The starting design was a 120-residue nanobody (VHH) modelled against a DUF1659 domain-containing protein from Thermosyntropha, whose sequence as used here may represent a single domain.

Target: MAQSIPVQNDLVVLLENGTSTTGRPLTKRLSYKNVKLTASDDDVYAVAQGIIGLQEKNSLAVYKVSTVEITE

Starting design: DVQLVESGGGLVQAGGSLGLSCAASGTIDNVLYVGWYRQAPGKQREMVATSTRLGRTNYADSAKGRFTISRDNAKNTVYLQMNSLKPEDTAVYYCNYDKGLTPDEREDYWGQGTQVTVSS

Here is the predicted structure of the unmutated complex.
């Protein structure tokens, strides 16, 4: 039976980044690799809000991107 | 697969009001932006109003103070209230869902459009 083993978490913050010439909203991604696997979502989100507070651009989303290894 | 259906278009006299609706077959809480765009004959499609998933709105200069975008997540519906309409507002109006499934993926969904005609 396969098992999932967590190996890496990244914090990704997505920001508003103006509009294209046709009016489509543009986005900007900030990526912070190798977040502690044991960090809670509350703590990760709090750090993300701190980072967002230092940005001129407004936030759109906060992601935790998890990589897992699938093994036997 | 998200399907978008606009409604509420029609003929109205200058100075009048119309409310447009765009119903989605899927949830709209996970989209990055919802928006209304319009295209008049012989012109490029232009943004009229957008709203982020967090509720920040943006309006074209031609729409500010007259148009209001809103959403009802429970009904998976986005609205455009248009007041003080002018003949220059005559166009086909399209709703748009700009979906961010992951930080690296965005998908656009568009309705088929609803005609708004403002007579002088």
């Amino acid at each position: 039976m396969a098992q999932s083993i967590p190996v890496q978490n990244d914090l990704v913050v997505l920001l508003e980044n103006g509009t294209s010439t046709t009016g489509r909203p543009l986005t900007k991604r900030l990526s912070y690799k190798n977040v502690k696997l044991t960090a809670s979502d509350d703590d990760v989100y709090a750090v993300a809000q701190g980072i967002i507070g230092l940005q001129e651009k407004n936030s759109l989303a906060v992601y935790k991107v998890s990589t897992v290894e699938i093994t036997e | 697969d998200v399907q978008l259906v606009e409604s509420g278009g029609g003929l109205v006299q200058a100075g009048g009001s119309l409310g447009l609706s765009c119903a989605a077959s899927g949830t709209i809480d996970n989209v990055l932006y919802v928006g209304w765009y319009r295209q008049a004959p012989g012109k490029q499609r232009e943004m009229v109003a957008t709203s982020t998933r967090l509720g920040r709105t943006n309006y074209a200069d031609s729409a500010k103070g007259r148009f209001t975008i809103s959403r009802d997540n429970a009904k998976n519906t986005v609205y455009l209230q248009m007041n003080s309409l002018k003949p220059e507002d005559t166009a086909v109006y399209y709703c748009n869902y700009d979906k961010g499934l992951t930080p690296d993926e965005r998908e656009d969904y568009w309705g088929q459009g609803t005609q708004v005609t403002v007579s002088s």

All structures and effects on binding described here were computed, and none has been tested experimentally. Residues are numbered sequentially along each chain, without an antibody numbering scheme.

The nanobody lay across a surface formed mainly by strands. In CDR1, L32 rested on target L14, and Y33 on target P25 and L60. In CDR2, T52, R53 and L54 gathered around target L60, while R56 formed a salt bridge with target E16. CDR3 paired D98 and D108 with target R24, and D104 with target R29. Its P103 lay against target V12 and Y63, and its R106 hydrogen-bonded to the backbone of target P25, close to the like charge of R24. Framework residues Y37 and M47 met target G23. Each new design was made from, and compared with, the best so far, termed the incumbent.

Y33→D in CDR1 was predicted to impair binding severely. The tyrosine had covered target P25 and L60, and with aspartate no reliable binding arrangement emerged. A short, charged side chain is presumably a poor replacement for a ring over these nonpolar residues.

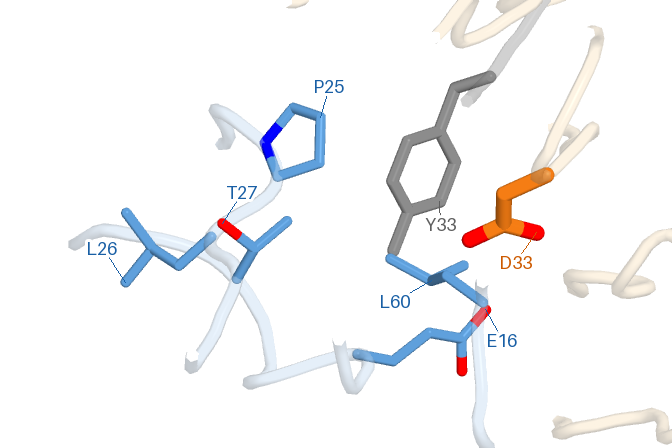
Y33→D near target E16, P25 and L60, with the old side chain in gray, the new one in orange and target residues in blue. Here and below, any dashes link polar atoms that lie close in one sampled model; a bond that most other predictions lack is treated as absent in the text.

R53→T + D104→N left predicted binding essentially unchanged. Threonine in CDR2 gave up the arginine's packing and backbone hydrogen bond with target L60, while asparagine in CDR3 replaced the salt bridge to target R29 with a hydrogen bond and packing. New framework contacts, from M47 to target T22 and T50 to target P25, may have offset the losses.

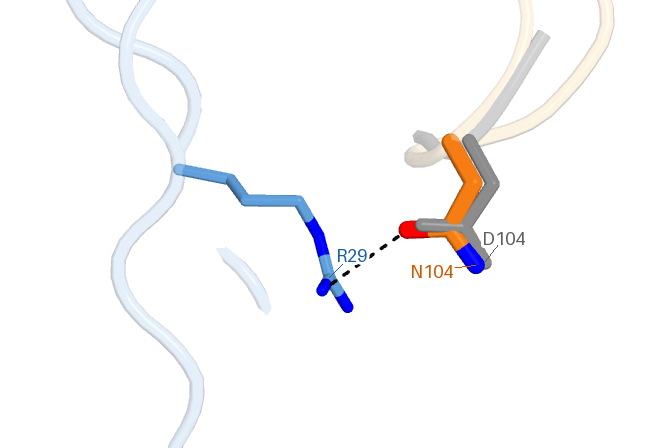
D104→N beside target R29.

R53→K alone was also computed to be neutral. Lysine kept the charge but only grazed target L60 and A61, suggesting that the arginine's hydrogen bond was dispensable.

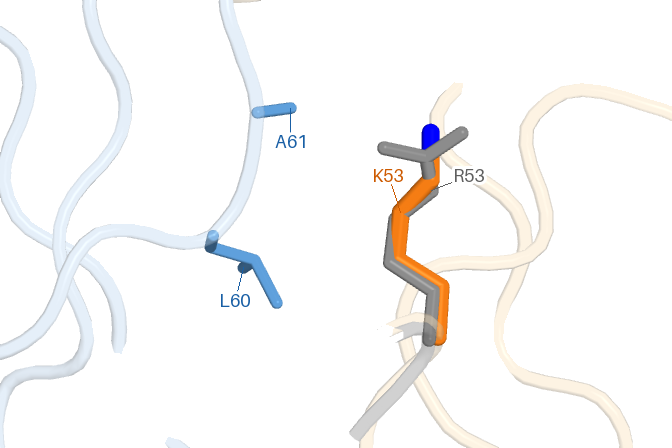
R53→K beside target L60 and A61.

With R56→K + R106→L, the modelled interaction became much weaker, and the nanobody could not be placed with confidence. R56 had paired with target E16 and lain against N58, and R106 had bonded to the backbone of target P25. Lysine has a shorter reach and leucine's side chain cannot donate a hydrogen bond, so either could have been responsible.

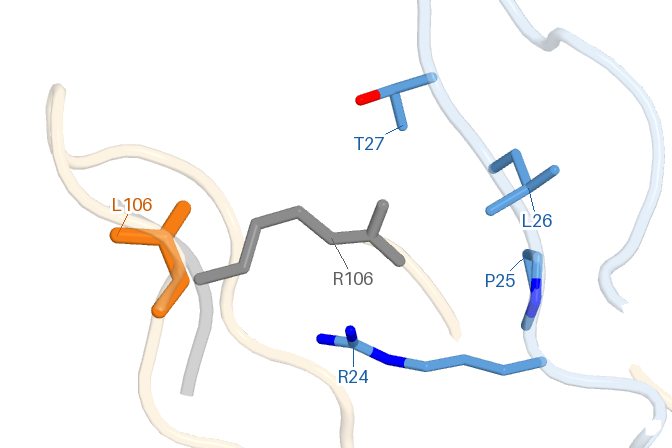
R106→L, overlaid on the earlier design's pose, near target R24, P25 and T27.

L54→F in CDR2 was predicted to improve binding greatly. Phenylalanine packed against target L60 as leucine had, and framework T50 gained contact with target P25. The broader ring probably covered the hydrophobic side chain more fully, although the contacts changed little for so large an effect. This design became the incumbent.

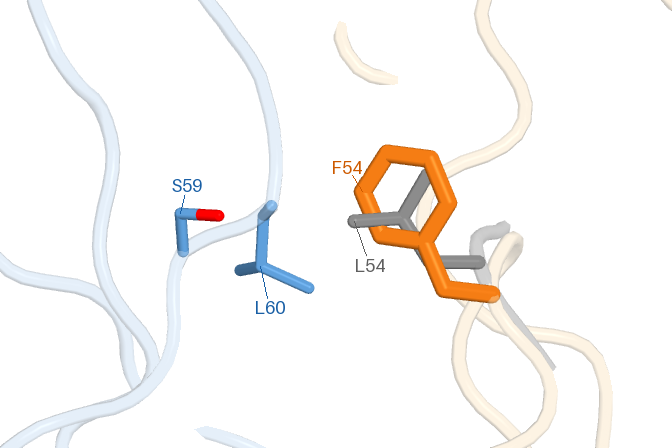
L54→F beside target S59 and L60.

F54→R + D108→N was computed to be unfavorable. Arginine left target L60 and merely brushed Y45 and S59, while asparagine in CDR3 lost the salt bridge to target R24. The binder's T50 also lost its packing on target P25, and R53 its hydrogen bond to L60. A hydrophobic contact and a charge pair had gone together, so their costs could not be separated.

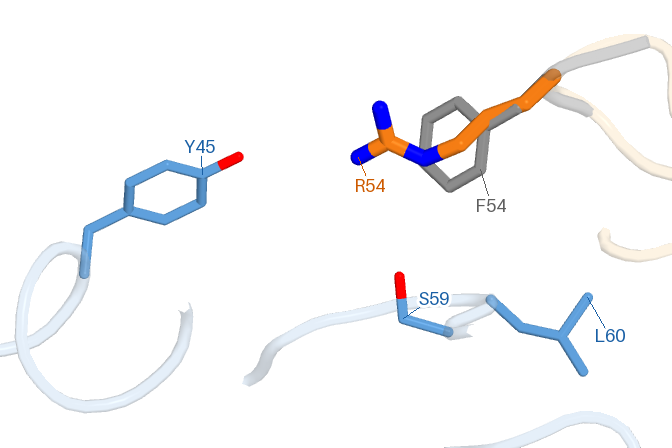
F54→R near target Y45, S59 and L60.

A large loss of predicted binding followed F54→I + R106→F, which yielded no dependable model of the complex. The ring on target L60 was removed along with an arginine that bonded to the backbone of target P25 and lay against T27. Any relief of repulsion from target R24 was evidently insufficient to compensate.

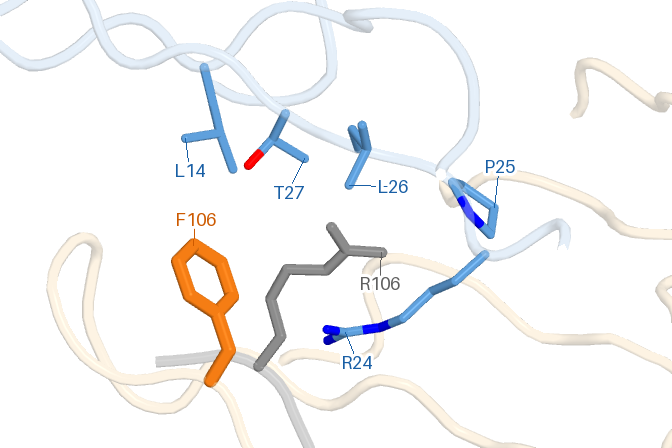
R106→F near target L14, R24, P25 and T27.

L32→S in CDR1 made the modelled interaction far weaker and left the binding orientation uncertain. Leucine had rested on target L14, which a small polar serine could hardly cover. Since it changed alone, the leucine appeared important, whether for that contact or for the shape of its loop.

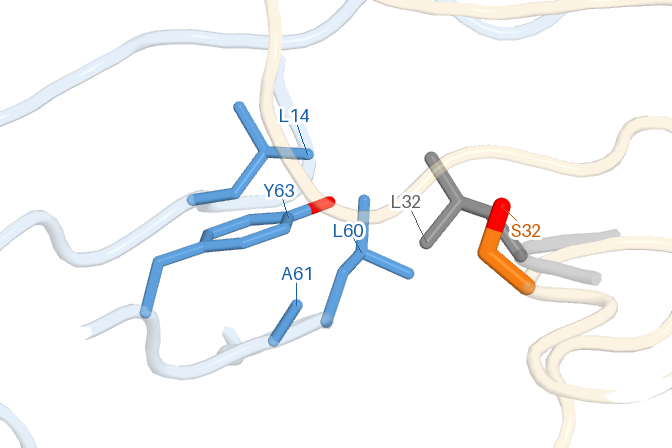
L32→S, overlaid on the earlier design's pose, near target L14, L60 and Y63.

T52→S in CDR2 was computed to be favorable. Threonine had packed on target E16 and L60, whereas serine scarcely reached them. Its neighbors made closer contact instead: Y33 gained packing and a hydrogen bond with target E16, and R53 packed on target L60. Removing a methyl group seemed to make room for them, and the substitution joined F54 in the incumbent.

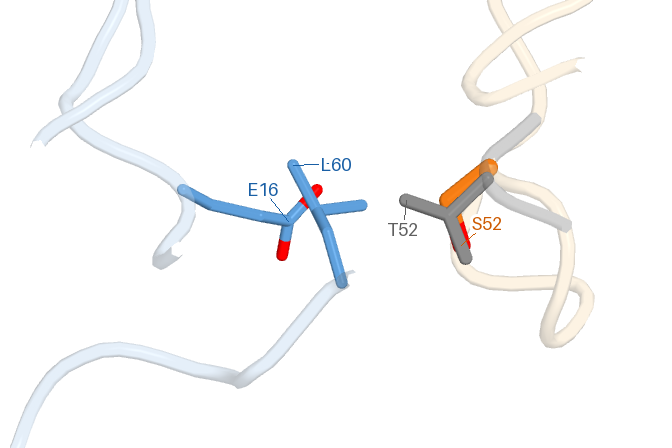
T52→S beside target E16 and L60.

S52→A + P103→D was predicted to impair binding sharply. Alanine made the same marginal contacts as serine, but aspartate in CDR3 abandoned target V12 and Y63 to hydrogen-bond with T27. Although the binder's L101 reached target Y63, D104 lost target R29, and R53 lost its hydrogen bond to L60. A charge displacing proline from a hydrophobic patch was the likelier cause, though it was not isolated.

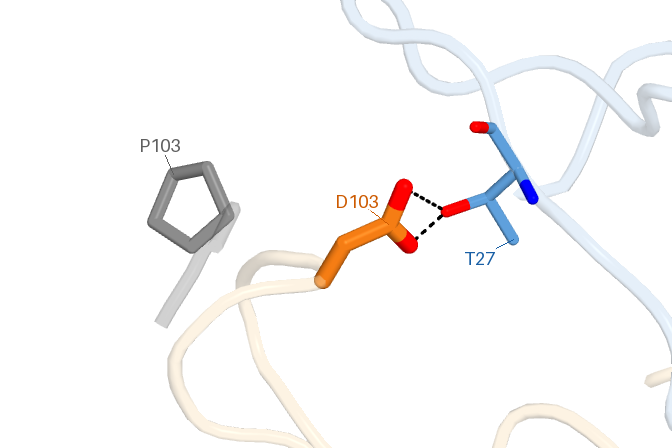
P103→D near target T27, with the old binder overlaid on the new pose.

Y33→D, applied to the current incumbent, was again computed to be highly unfavorable, with no credible placement on the target. The tyrosine now engaged target E16 as well as P25 and L60. Aspartate would forfeit that packing and could also repel the glutamate.

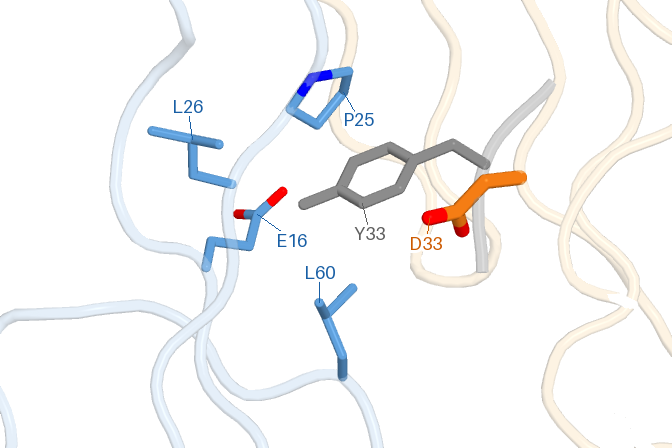
Y33→D, overlaid on the earlier design's pose, near target E16, P25 and L60.

The modelled interaction weakened greatly with P103→V + R106→N, both in CDR3. Valine retained target V12 and Y63, reached V65 and made a backbone hydrogen bond to R29. Asparagine, however, lost the bond to target P25 and only skimmed T27, and D104 lost its packing on target R29. The contacts pointed toward the missing arginine, but proline's restraint of the loop may also have mattered.

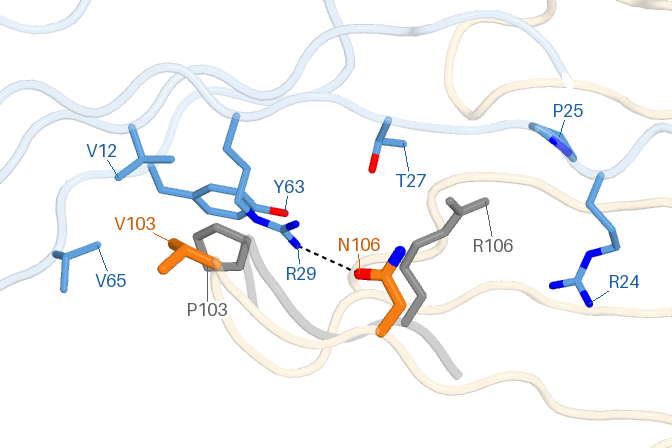
P103→V + R106→N among target V12, P25, T27, R29, Y63 and V65.

D104→V + D108→E in CDR3 was predicted to impair binding. Glutamate preserved the salt bridge to target R24, which framework Y37 now also touched, but valine made no lasting contact with target R29, and P103 slipped off target V12. Disengagement from R29 or a shift of the loop could account for the result.

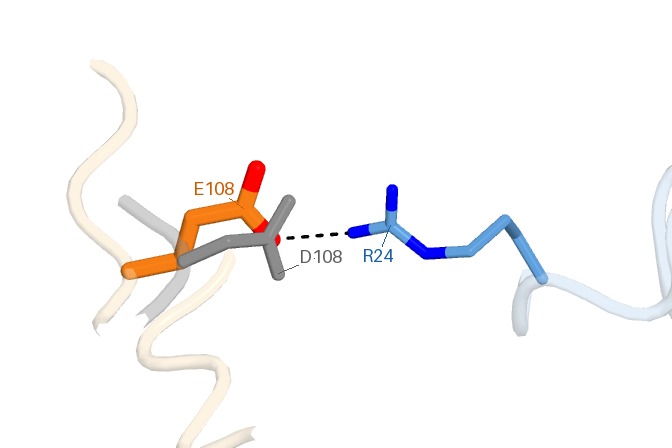
D108→E beside target R24.

D104→Y made no appreciable difference to the modelled interaction. Tyrosine surrendered the salt bridge but still lay against target R29. Arginine offers a long aliphatic stem and a flat end for packing, so this contact apparently did not require an opposite charge.

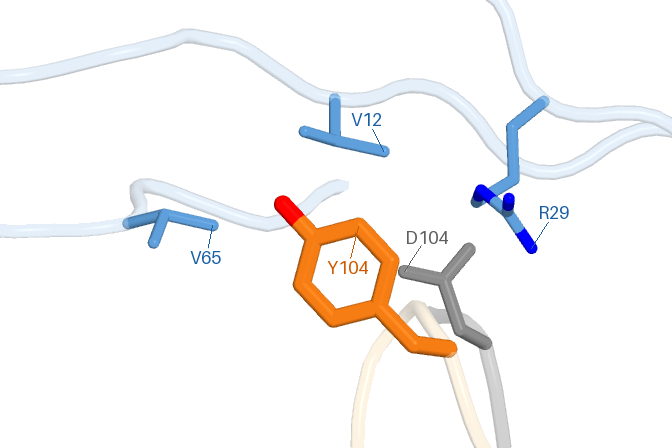
D104→Y near target V12, R29 and V65.

T102→F + D108→W in CDR3 was computed to be unfavorable. Phenylalanine packed on target Y63, which threonine had hardly reached, and the binder's N30 gained a hydrogen bond to it. Tryptophan exchanged the salt bridge with target R24 for packing. Meanwhile P103 lost both target V12 and Y63, suggesting that the added bulk displaced existing contacts.

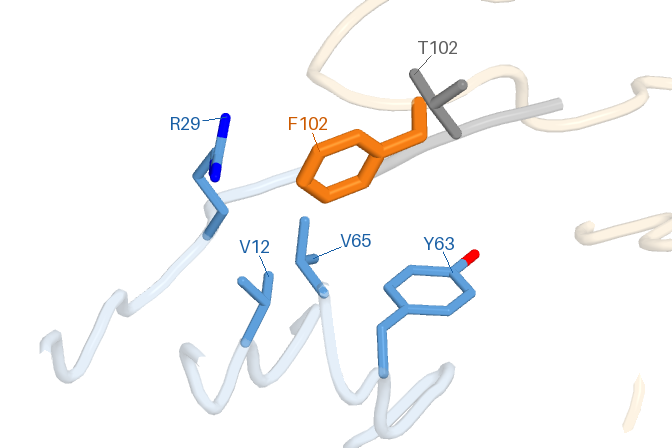
T102→F near target V12, Y63 and V65.

Predicted binding held level with D98→I in CDR3. Isoleucine traded a salt bridge with target R24 for packing on P25. The binder's G100 gained a backbone hydrogen bond to target Y63, P103 reached target V65, and R106 moved away from target R24 onto L14. These gains seemed to balance the lost charge pair and the lost framework contacts of M47 with target T22 and T50 with P25.

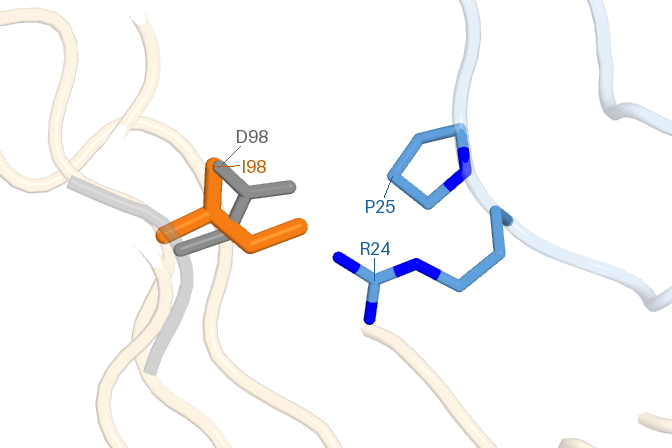
D98→I beside target R24 and P25.

D104→S was likewise computed to be neutral. Even this small side chain stayed against target R29, further evidence that the salt bridge was expendable.

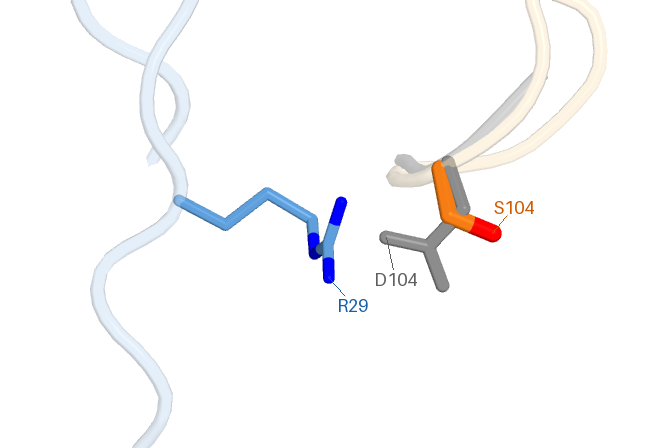
D104→S beside target R29.

D98→I + D104→Y was predicted to improve binding, although each substitution had been neutral alone. Two salt bridges gave way to packing, with isoleucine on target P25 and tyrosine on target R29. The G100 and P103 gains seen with isoleucine alone returned, R106 again moved clear of target R24, and Y37 packed on that arginine, while T50 left target P25. The pair may have seated CDR3 better, but the contacts did not fully explain the joint benefit. Both were carried into the incumbent.

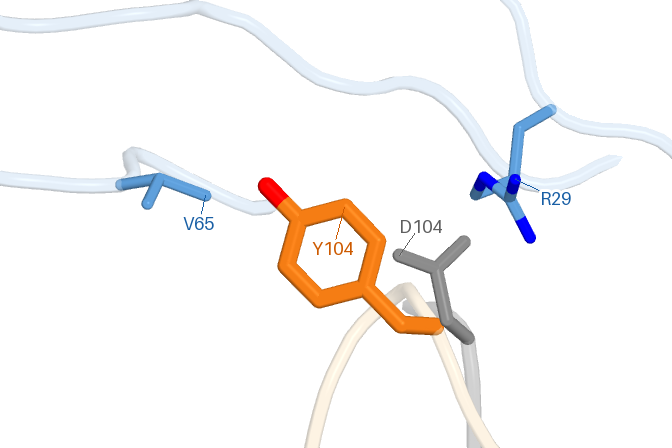
D104→Y beside target R29 and V65.

R53→Y in CDR2 made the modelled interaction weaker. Tyrosine kept neither the packing nor the backbone hydrogen bond with target L60. Because threonine and lysine had given up much the same contacts without an evident penalty in an earlier incumbent, the ring's bulk or the altered surroundings may have been responsible.

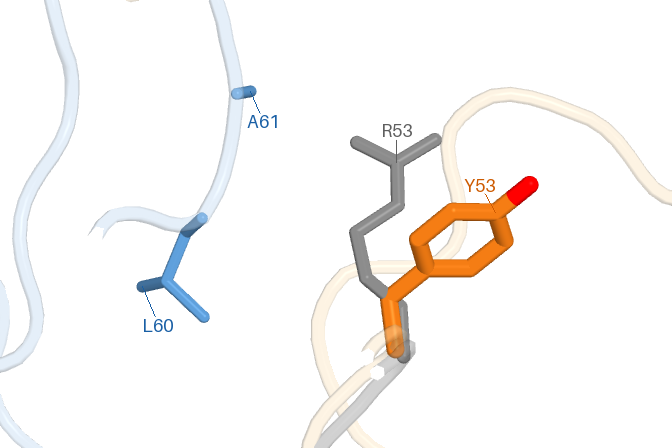
R53→Y near target L60 and A61.

The best design overall therefore carried T52→S + L54→F + D98→I + D104→Y. It was predicted to bind much more strongly than the starting design, and its interface was modelled with confidence.

Final design: DVQLVESGGGLVQAGGSLGLSCAASGTIDNVLYVGWYRQAPGKQREMVATSSRFGRTNYADSAKGRFTISRDNAKNTVYLQMNSLKPEDTAVYYCNYIKGLTPYEREDYWGQGTQVTVSS

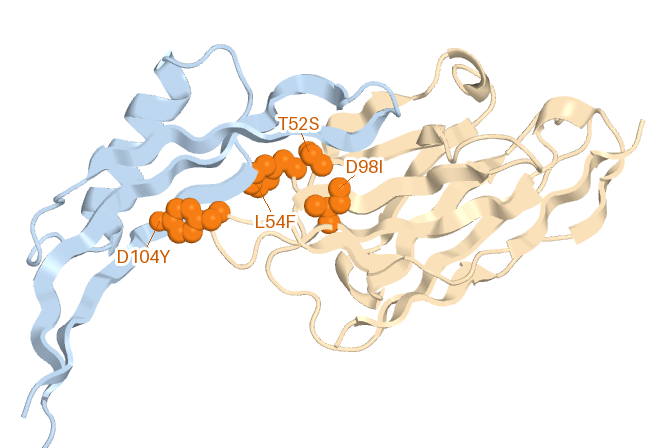
The final complex, with the target in pale blue, the binder in pale orange and side chains that differ from the start as orange spheres.

Taken together, the predictions favored hydrophobic coverage of the target's strands. The clearest preferences in the binder were leucine at 32 against target L14, tyrosine at 33 across target E16, P25 and L60, and phenylalanine at 54 on target L60, with a small serine at 52 apparently leaving them room. In CDR3, isoleucine at 98 and tyrosine at 104 were favored together, on target P25 and R29, in place of two acidic residues.

The predictions also supported keeping P103 on target V12, Y63 and V65, R106 against target L14 and T27, and the salt bridges from R56 to target E16 and D108 to target R24, although these positions were only changed alongside others. They argued against small polar or charged replacements at 32 and 33, an aromatic ring at 53 and, less certainly, charge at 54 or 103 and bulk that pushes P103 off its hydrophobic patch.